Shaping a minibinder against the archaeal Cdc48 homolog AF_1297

A methionine sits in a loop of the cell division cycle protein 48 homolog AF_1297, offering a flexible, oily side chain to a binding partner. Nearby lie an exposed strand edge and a short helix bearing a tyrosine. The structures described here were modeled, and every effect on binding is a prediction rather than a measurement.

The target sequence: MIAIDKKDKAVTLKVSEAKSYDAGRGIARIDPEVAYNLGLQTGDVIGIEGAKKTAALIWPGYPEDSNTGLIRIDGTVRRNAGVSIDDRVKVRKIQTATAEKVLFAPTQPLKIQGGEAYLAHNLEGRVISRGDAVELNIMGRRVDLVAISTKPAIDSVIISANTQIEISERPAKEIPSIPRVRTKI

The starting binder: GITLEELKKELASDNIEIKEDPEYGVFIFIKGRNMEIVIQGPPDNLDELLKEARAAIKELEEEDQ

This is the structural model for those sequences.
Amino acid sequence: MIAIDKKDKAVTLKVSEAKSYDAGRGIARIDPEVAYNLGLQTGDVIGIEGAKKTAALIWPGYPEDSNTGLIRIDGTVRRNAGVSIDDRVKVRKIQTATAEKVLFAPTQPLKIQGGEAYLAHNLEGRVISRGDAVELNIMGRRVDLVAISTKPAIDSVIISANTQIEISERPAKEIPSIPRVRTKI
Amino acid sequence: GITLEELKKELASDNIEIKEDPEYGVFIFIKGRNMEIVIQGPPDNLDELLKEARAAIKELEEEDQ
């Protein structure tokens, strides 16, 4: 299944740093008026397009950011979008589906046996785009994964408690062609 | 089956860390020279978890050669 990306309605926003307590949550904070004009509600998913394309859940922007044209995203979301602070990104509402299955691969010399239910719980409600980096804390250990493939095979999916999580024994470098989504602008 | 304390005793080592989660049971972190293996198992089947940990230790010893 392919996400419908017929974007007549998009906005360009300037990237700003996420506040520390928002980091690691896969969210983007945008001005509620901007969100309203895009037909978005808190918890909806946006596509974020910089040098690469990724997705995030939206939350209401802080009052101090009103009318500034900012989007606050953390370092992981910025890396997935291929952007830095002060870069501009194109933002639009996108459609997603609940993931039936997601295959992750480690980016470090690490093998994980078991724990699929633990991972599904910790990732529940997150939006995952193919090729995205995902940082996790497993019992105090930082673990870096990449989303290799999803079912349905669309750009972005949402993790549920029922999502089948698989972790490749092969590092991400050894896996054939991870989509590096690049949309011409 | 074995208890958690017996599991900890059997696997006591400088390179092995064992942690408990109230819902997801036991996590065993086994550090090798070039790789780490993390194993999760439910608290009601610690015999199998010990077996998996011993297999992982053997795998890491082979990898370190």

The binder had 65 residues, so every residue numbered above 100 belongs to the target. Its third strand paired with the target's Pro109 to Gln113 segment, while its first two strands gathered around that methionine, Met139. Each round applied one or two swaps to the template, the best design so far.

Round one tried p.Phe27Tyr on the second strand, where the phenylalanine nestled against the target's Tyr118, Ile138 and Met139. Predicted affinity decreased. The variant could not be placed reliably on the target, perhaps because a hydroxyl is costly to bury among such greasy neighbors.

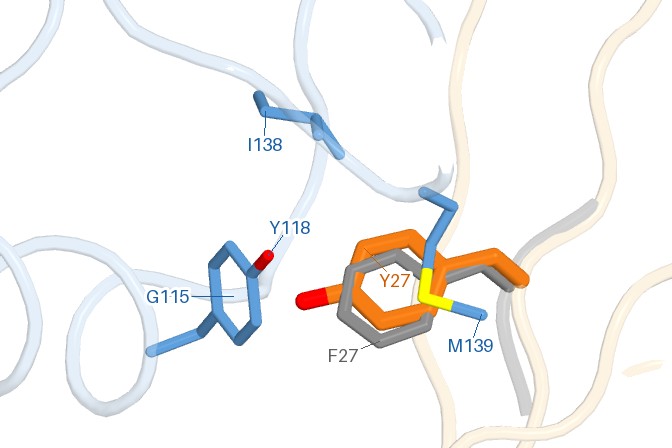
The p.Phe27Tyr swap near Tyr118, Ile138 and Met139, with the old side chain gray, the new one orange and target residues blue. Each close-up shows one of several predicted models, with close polar atoms joined by dashes; only those that persist from model to model count as bonds in the text.

Next came p.Phe27Arg + p.Glu36Tyr. Besides the same ring, this replaced a third-strand glutamate that touched Leu110, formed a salt bridge with Arg141 and made backbone hydrogen bonds to Pro109 and Lys111. The pair came out far behind in the prediction, with no dependable binding geometry. Putting charge in an oily patch and removing a salt bridge were both plausible causes.

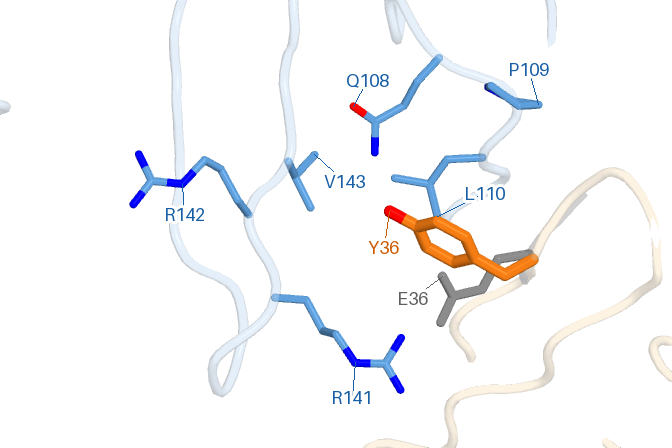
The p.Glu36Tyr swap beside Pro109, Leu110 and Arg141, with the variant laid onto the earlier design's pose.

Round three combined p.Lys19Met + p.Tyr24Val. The first-strand lysine lay along Met139 and hydrogen-bonded to its backbone, while the loop tyrosine covered Ala117, Tyr118 and His121 on the target's helix. The calculation disfavored the variant. Met19 touched Met139 and Arg141 but lacked the hydrogen bond, Val24 reached only Tyr118, and the binder's Phe29 lost Met139. Either swap could have been responsible.

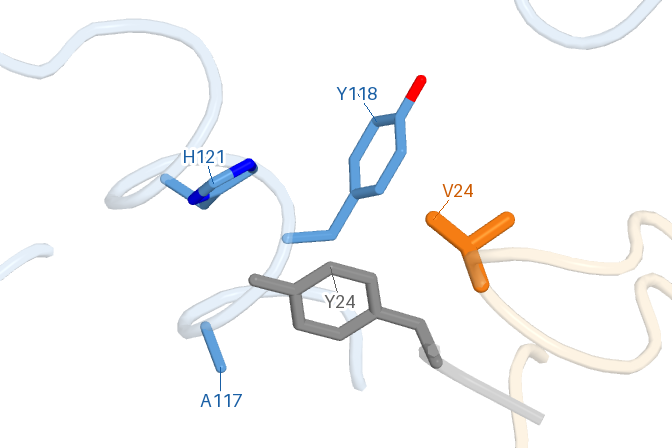
The p.Tyr24Val swap facing Ala117, Tyr118 and His121.

In p.Lys19Ile + p.Phe29Asp, that lysine changed along with a second-strand ring resting on Ile138, Met139 and Arg141. The result was inferior by the score, and its placement was uncertain. Aspartate might attract Arg141, but it offers little nonpolar surface, and isoleucine cannot supply lysine's side-chain hydrogen bond.

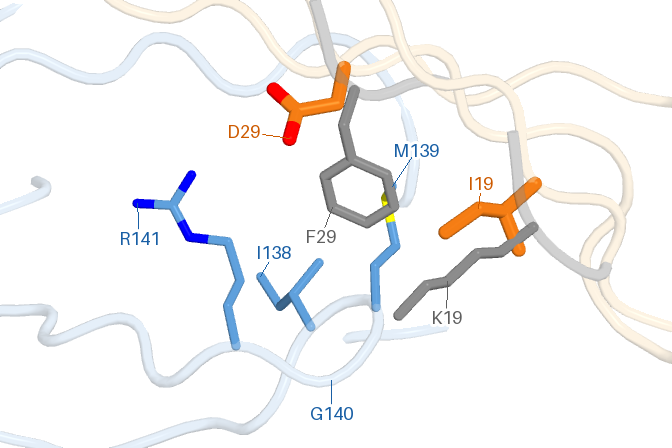
The p.Lys19Ile + p.Phe29Asp swaps around Ile138, Met139 and Arg141.

Round five tested p.Asn34Trp + p.Gln40Ser. The loop asparagine only grazed Pro109. The glutamine, on the third strand, hydrogen-bonded to the backbones of Gln113 and Gly115 and lay against Gly115. Predicted affinity fell. Ser40 kept the hydrogen bonds but no longer covered Gly115, and Trp34 still only brushed Pro109, so its bulk apparently offered no compensation.

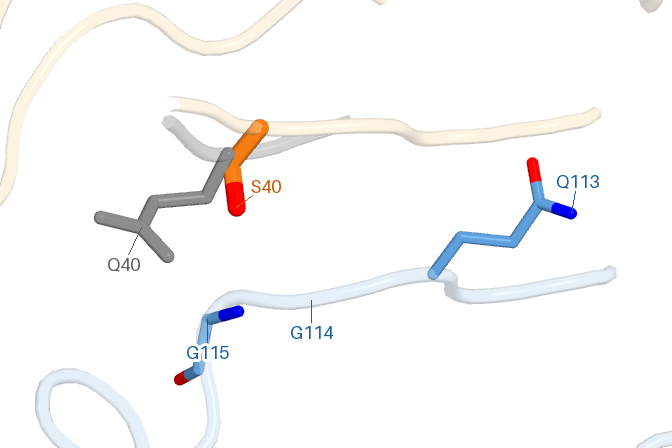
The p.Gln40Ser swap alongside Gln113, Gly114 and Gly115.

With p.Tyr24Phe + p.Asn34Lys, round six returned to the ring on the target's helix and the asparagine near Pro109. This design came out ahead in the prediction and became the template. Phe24 retained Ala117, Tyr118 and His121, and Lys34 stayed at the fringe. Shedding a hydroxyl may have made the ring easier to bury, but the unchanged contacts could not settle which swap helped.

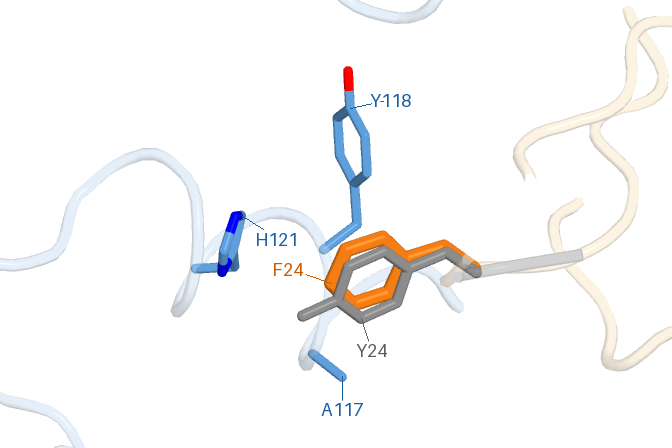
The p.Tyr24Phe swap against Ala117, Tyr118 and His121.

Round seven, p.Phe24Ala + p.Ile39Phe, changed that new ring and a third-strand isoleucine that leaned on Gln113. The calculation strongly disfavored it and found no trustworthy arrangement. Alanine would leave the helix largely uncovered, while a ring at 39 might crowd the paired strands.

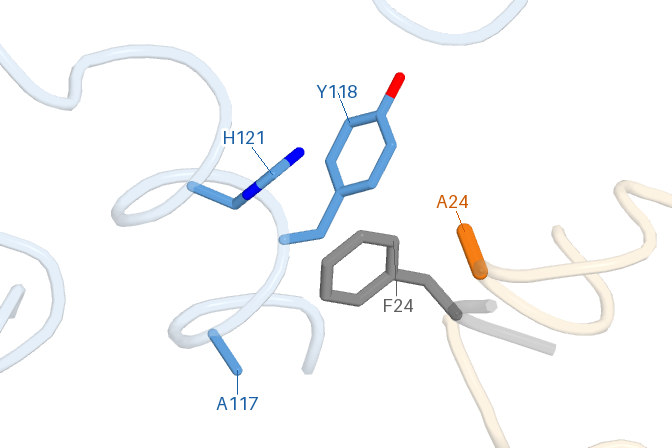
The p.Phe24Ala swap opposite Ala117, Tyr118 and His121.

Then p.Phe27Ile + p.Ile37Thr altered the ring among Tyr118, Ile138 and Met139, and a third-strand isoleucine touching Lys111. Predicted affinity dropped sharply, and the complex was poorly defined. Branched isoleucine may not fill a space suited to a flat ring, and threonine would offer less nonpolar surface to the stem of Lys111.

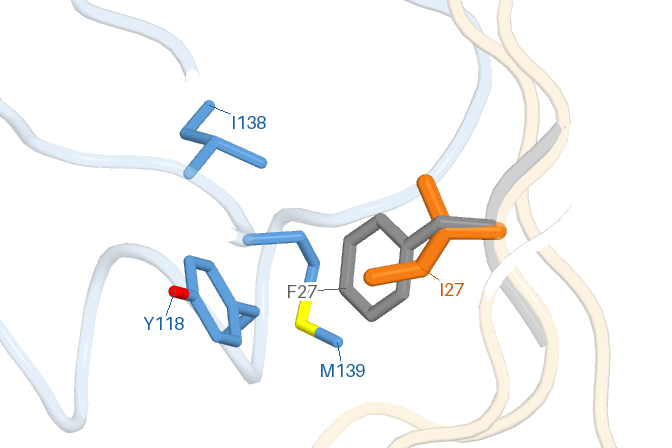
The p.Phe27Ile swap among Tyr118, Ile138 and Met139, superimposed on the earlier design's pose.

Round nine made p.Ile39Leu alone, at the residue resting on Gln113. It came out behind in the prediction. Leucine still met Gln113, but elsewhere the binder's Ile37 lost Lys111 as Phe29 gained Ile138. Isoleucine branches close to the backbone, which suits strands, so it may have held this edge in better shape.

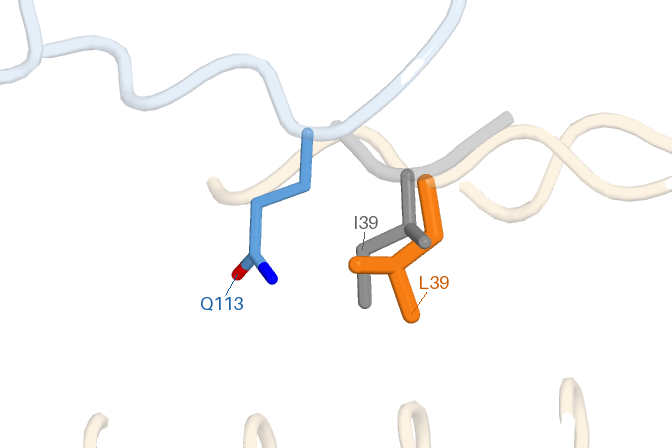
The p.Ile39Leu swap next to Gln113.

In round ten, p.Glu17His + p.Glu36Arg replaced the glutamates on the first and third strands that formed salt bridges with Arg141. The variant was far inferior by the score, with no convincing docked position. Arg141 would have lost its acidic partners and faced another positive charge, a likely source of repulsion.

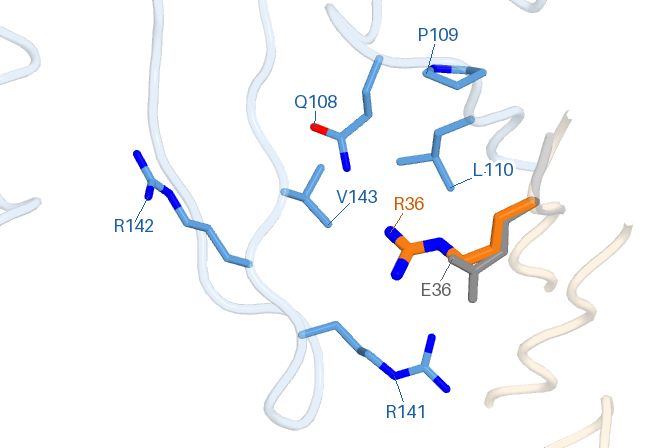
The p.Glu36Arg swap near Pro109, Leu110 and Arg141, overlaid on the earlier design's pose.

Round eleven introduced p.Phe27Met + p.Ile39Met, at the ring in the oily patch and the isoleucine on Gln113. Predicted affinity decreased steeply, and the model could not seat the binder with confidence. Both replacements were hydrophobic but flexible, suggesting that shape mattered at one or both positions.

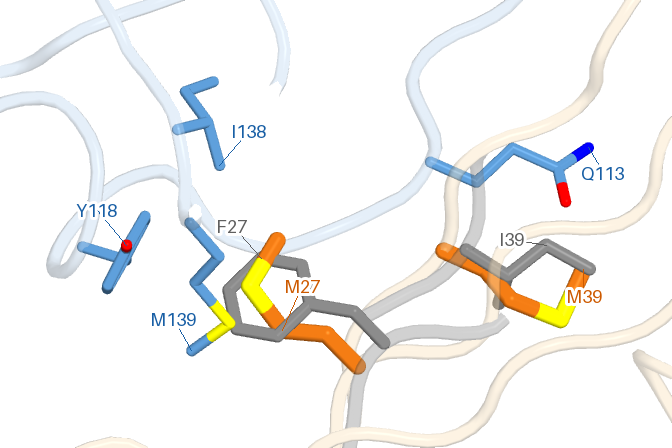
The p.Phe27Met + p.Ile39Met swaps with Gln113, Tyr118, Ile138 and Met139.

Round twelve tried p.Val38Ile in the middle of the third strand, where valine made backbone hydrogen bonds with Lys111 and Gln113. The calculation favored it, and it became the template. Ile38 preserved those bonds and also reached Leu110. The extra methyl group probably added hydrophobic contact while keeping the branching that suits a strand.

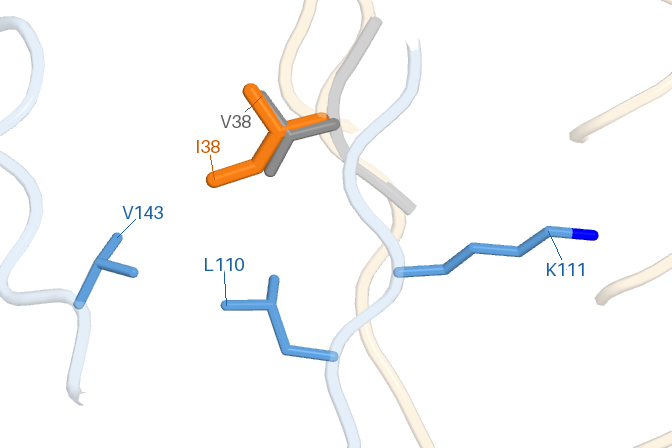
The p.Val38Ile swap beside Leu110, Lys111 and Val143.

Next, p.Phe29Met + p.Glu36Asp changed the ring then touching Met139 and Arg141, and the glutamate contacting Leu110 and Arg141. The prediction was about level, so the template stayed. Met29 kept the ring's partners, and Asp36 kept its backbone bonds and salt bridge but lost Leu110. Elsewhere, the binder's Glu17 traded its salt bridge for contact with Met139, Asp21 left Met139, Met35 reached Leu110 and Ile38 reached Ile138. Gains and losses may have canceled.

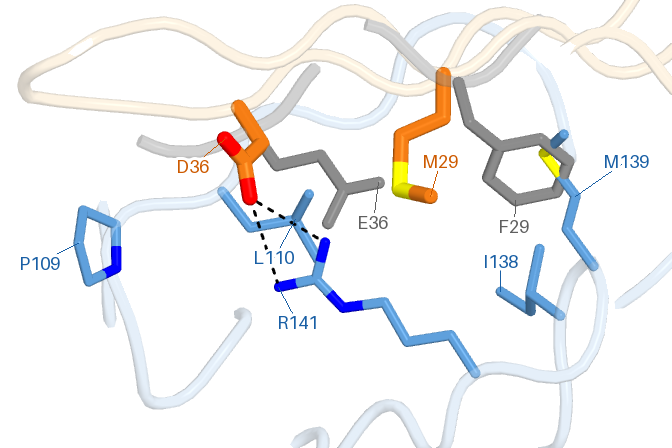
The p.Phe29Met + p.Glu36Asp swaps near Leu110, Met139 and Arg141.

Round fourteen paired p.Lys19Arg + p.Ile38Val, at the lysine bonded to Met139 and the isoleucine touching Leu110. It came out far behind in the prediction. Arg19 reproduced the lysine's contacts, whereas Val38 lost Leu110. That loss fit round twelve, though arginine may have added a cost that the contacts did not reveal.

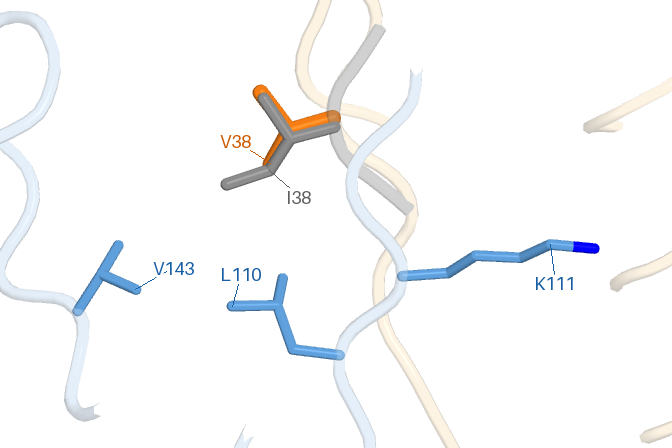
The p.Ile38Val swap with Leu110, Lys111 and Val143.

Round fifteen applied p.Phe27Tyr to the current template, where the ring still met Tyr118, Ile138 and Met139. This time the decrease in predicted affinity was large. Tyr27 held Ile138 and Met139 but lost Tyr118, while the binder's Gln40 picked up Gly114. The hydroxyl seemingly spoiled the ring's fit.

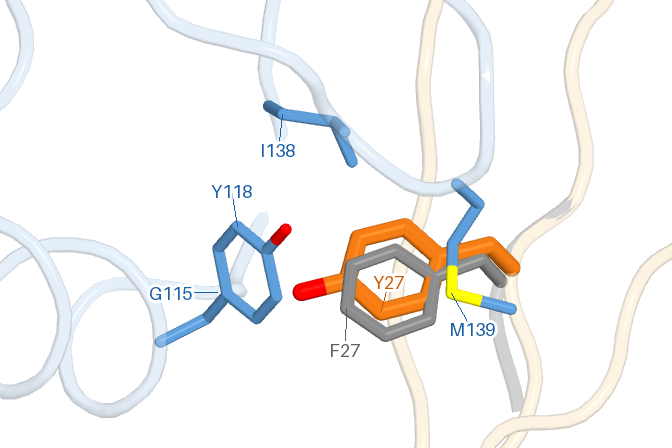
The p.Phe27Tyr swap amid Gly115, Tyr118, Ile138 and Met139.

In p.Asp21His + p.Pro43Ala, both swaps fell in loops: the aspartate touched Met139, and the proline had no lasting contact with the target. The design was superior by the score and became the template. His21 stayed against Met139, and Ala43 also lacked a steady partner. A mostly neutral ring may suit methionine better than a carboxylate does, but an effect of alanine on its loop could not be excluded.

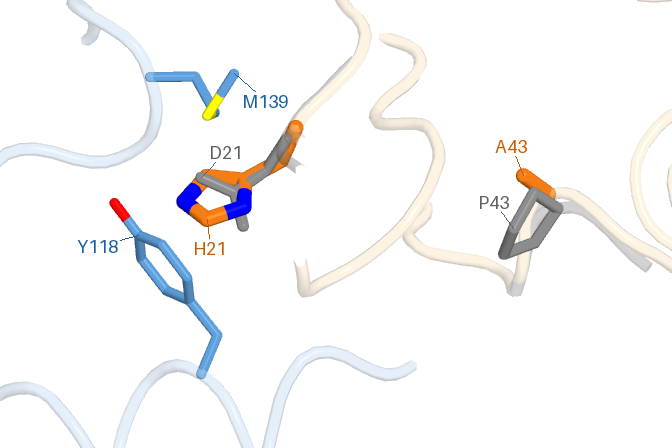
The p.Asp21His + p.Pro43Ala swaps, with the target's Tyr118 and Met139.

Round seventeen tested p.Met35Lys + p.Asp47Glu. The loop methionine lay against Pro109 and Lys111, and the aspartate, on the second helix, made no steady target contact. Predicted affinity was essentially unchanged, and the template was retained. Lys35 kept only Pro109 and Glu47 gained no partner, suggesting that the lost contact with Lys111 mattered little.

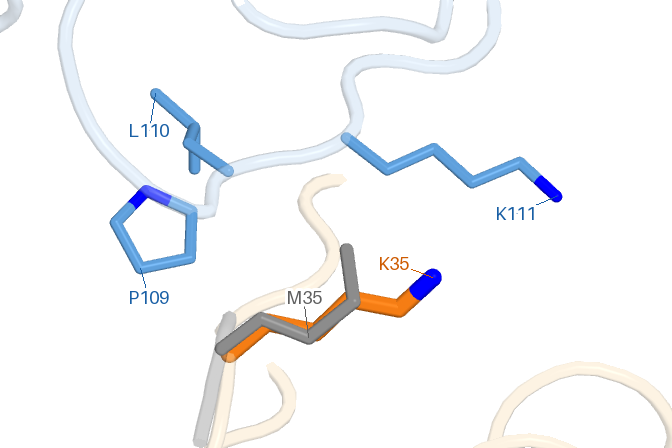
The p.Met35Lys swap by Pro109, Leu110 and Lys111.

The best design overall was the one from round sixteen, carrying p.Asp21His + p.Tyr24Phe + p.Asn34Lys + p.Val38Ile + p.Pro43Ala. It came out far ahead of the start in the prediction, with a confidently modeled interface.

Its sequence: GITLEELKKELASDNIEIKEHPEFGVFIFIKGRKMEIIIQGPADNLDELLKEARAAIKELEEEDQ

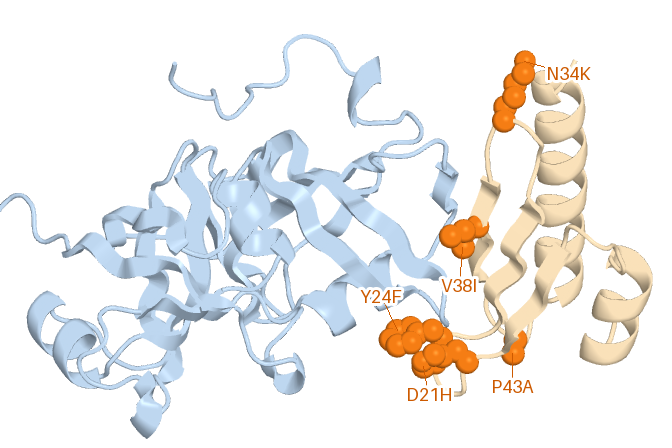
The final complex, with the target pale blue, the binder pale orange and side chains that differ from the start as orange spheres.

For this target, the predictions favor a binder strand, positions 36 to 40, paired with the backbone from Pro109 to Gln113. Isoleucine at 38 reached Leu110, isoleucine at 39 beat leucine, and the best design kept Ile37 and Gln40. They also favor phenylalanine at 27 against Tyr118, Ile138 and Met139, where every replacement fared worse, and a ring at 24 over the target's helix.

Around Met139, the favored design offered Lys19 to the backbone, and His21 and Phe29 to the side chain, although methionine at 29 was tolerated. Arg141 appeared to want an acidic partner, with glutamate or aspartate acceptable at 36. The binder's Glu17 also met Arg141, and its Glu59 paired with Lys111. The calculations argue against a hydroxyl at 27 and shrinking 38 and, less directly because the swaps came in pairs, against small residues at 24, aspartate at 29 and positive charge facing Arg141.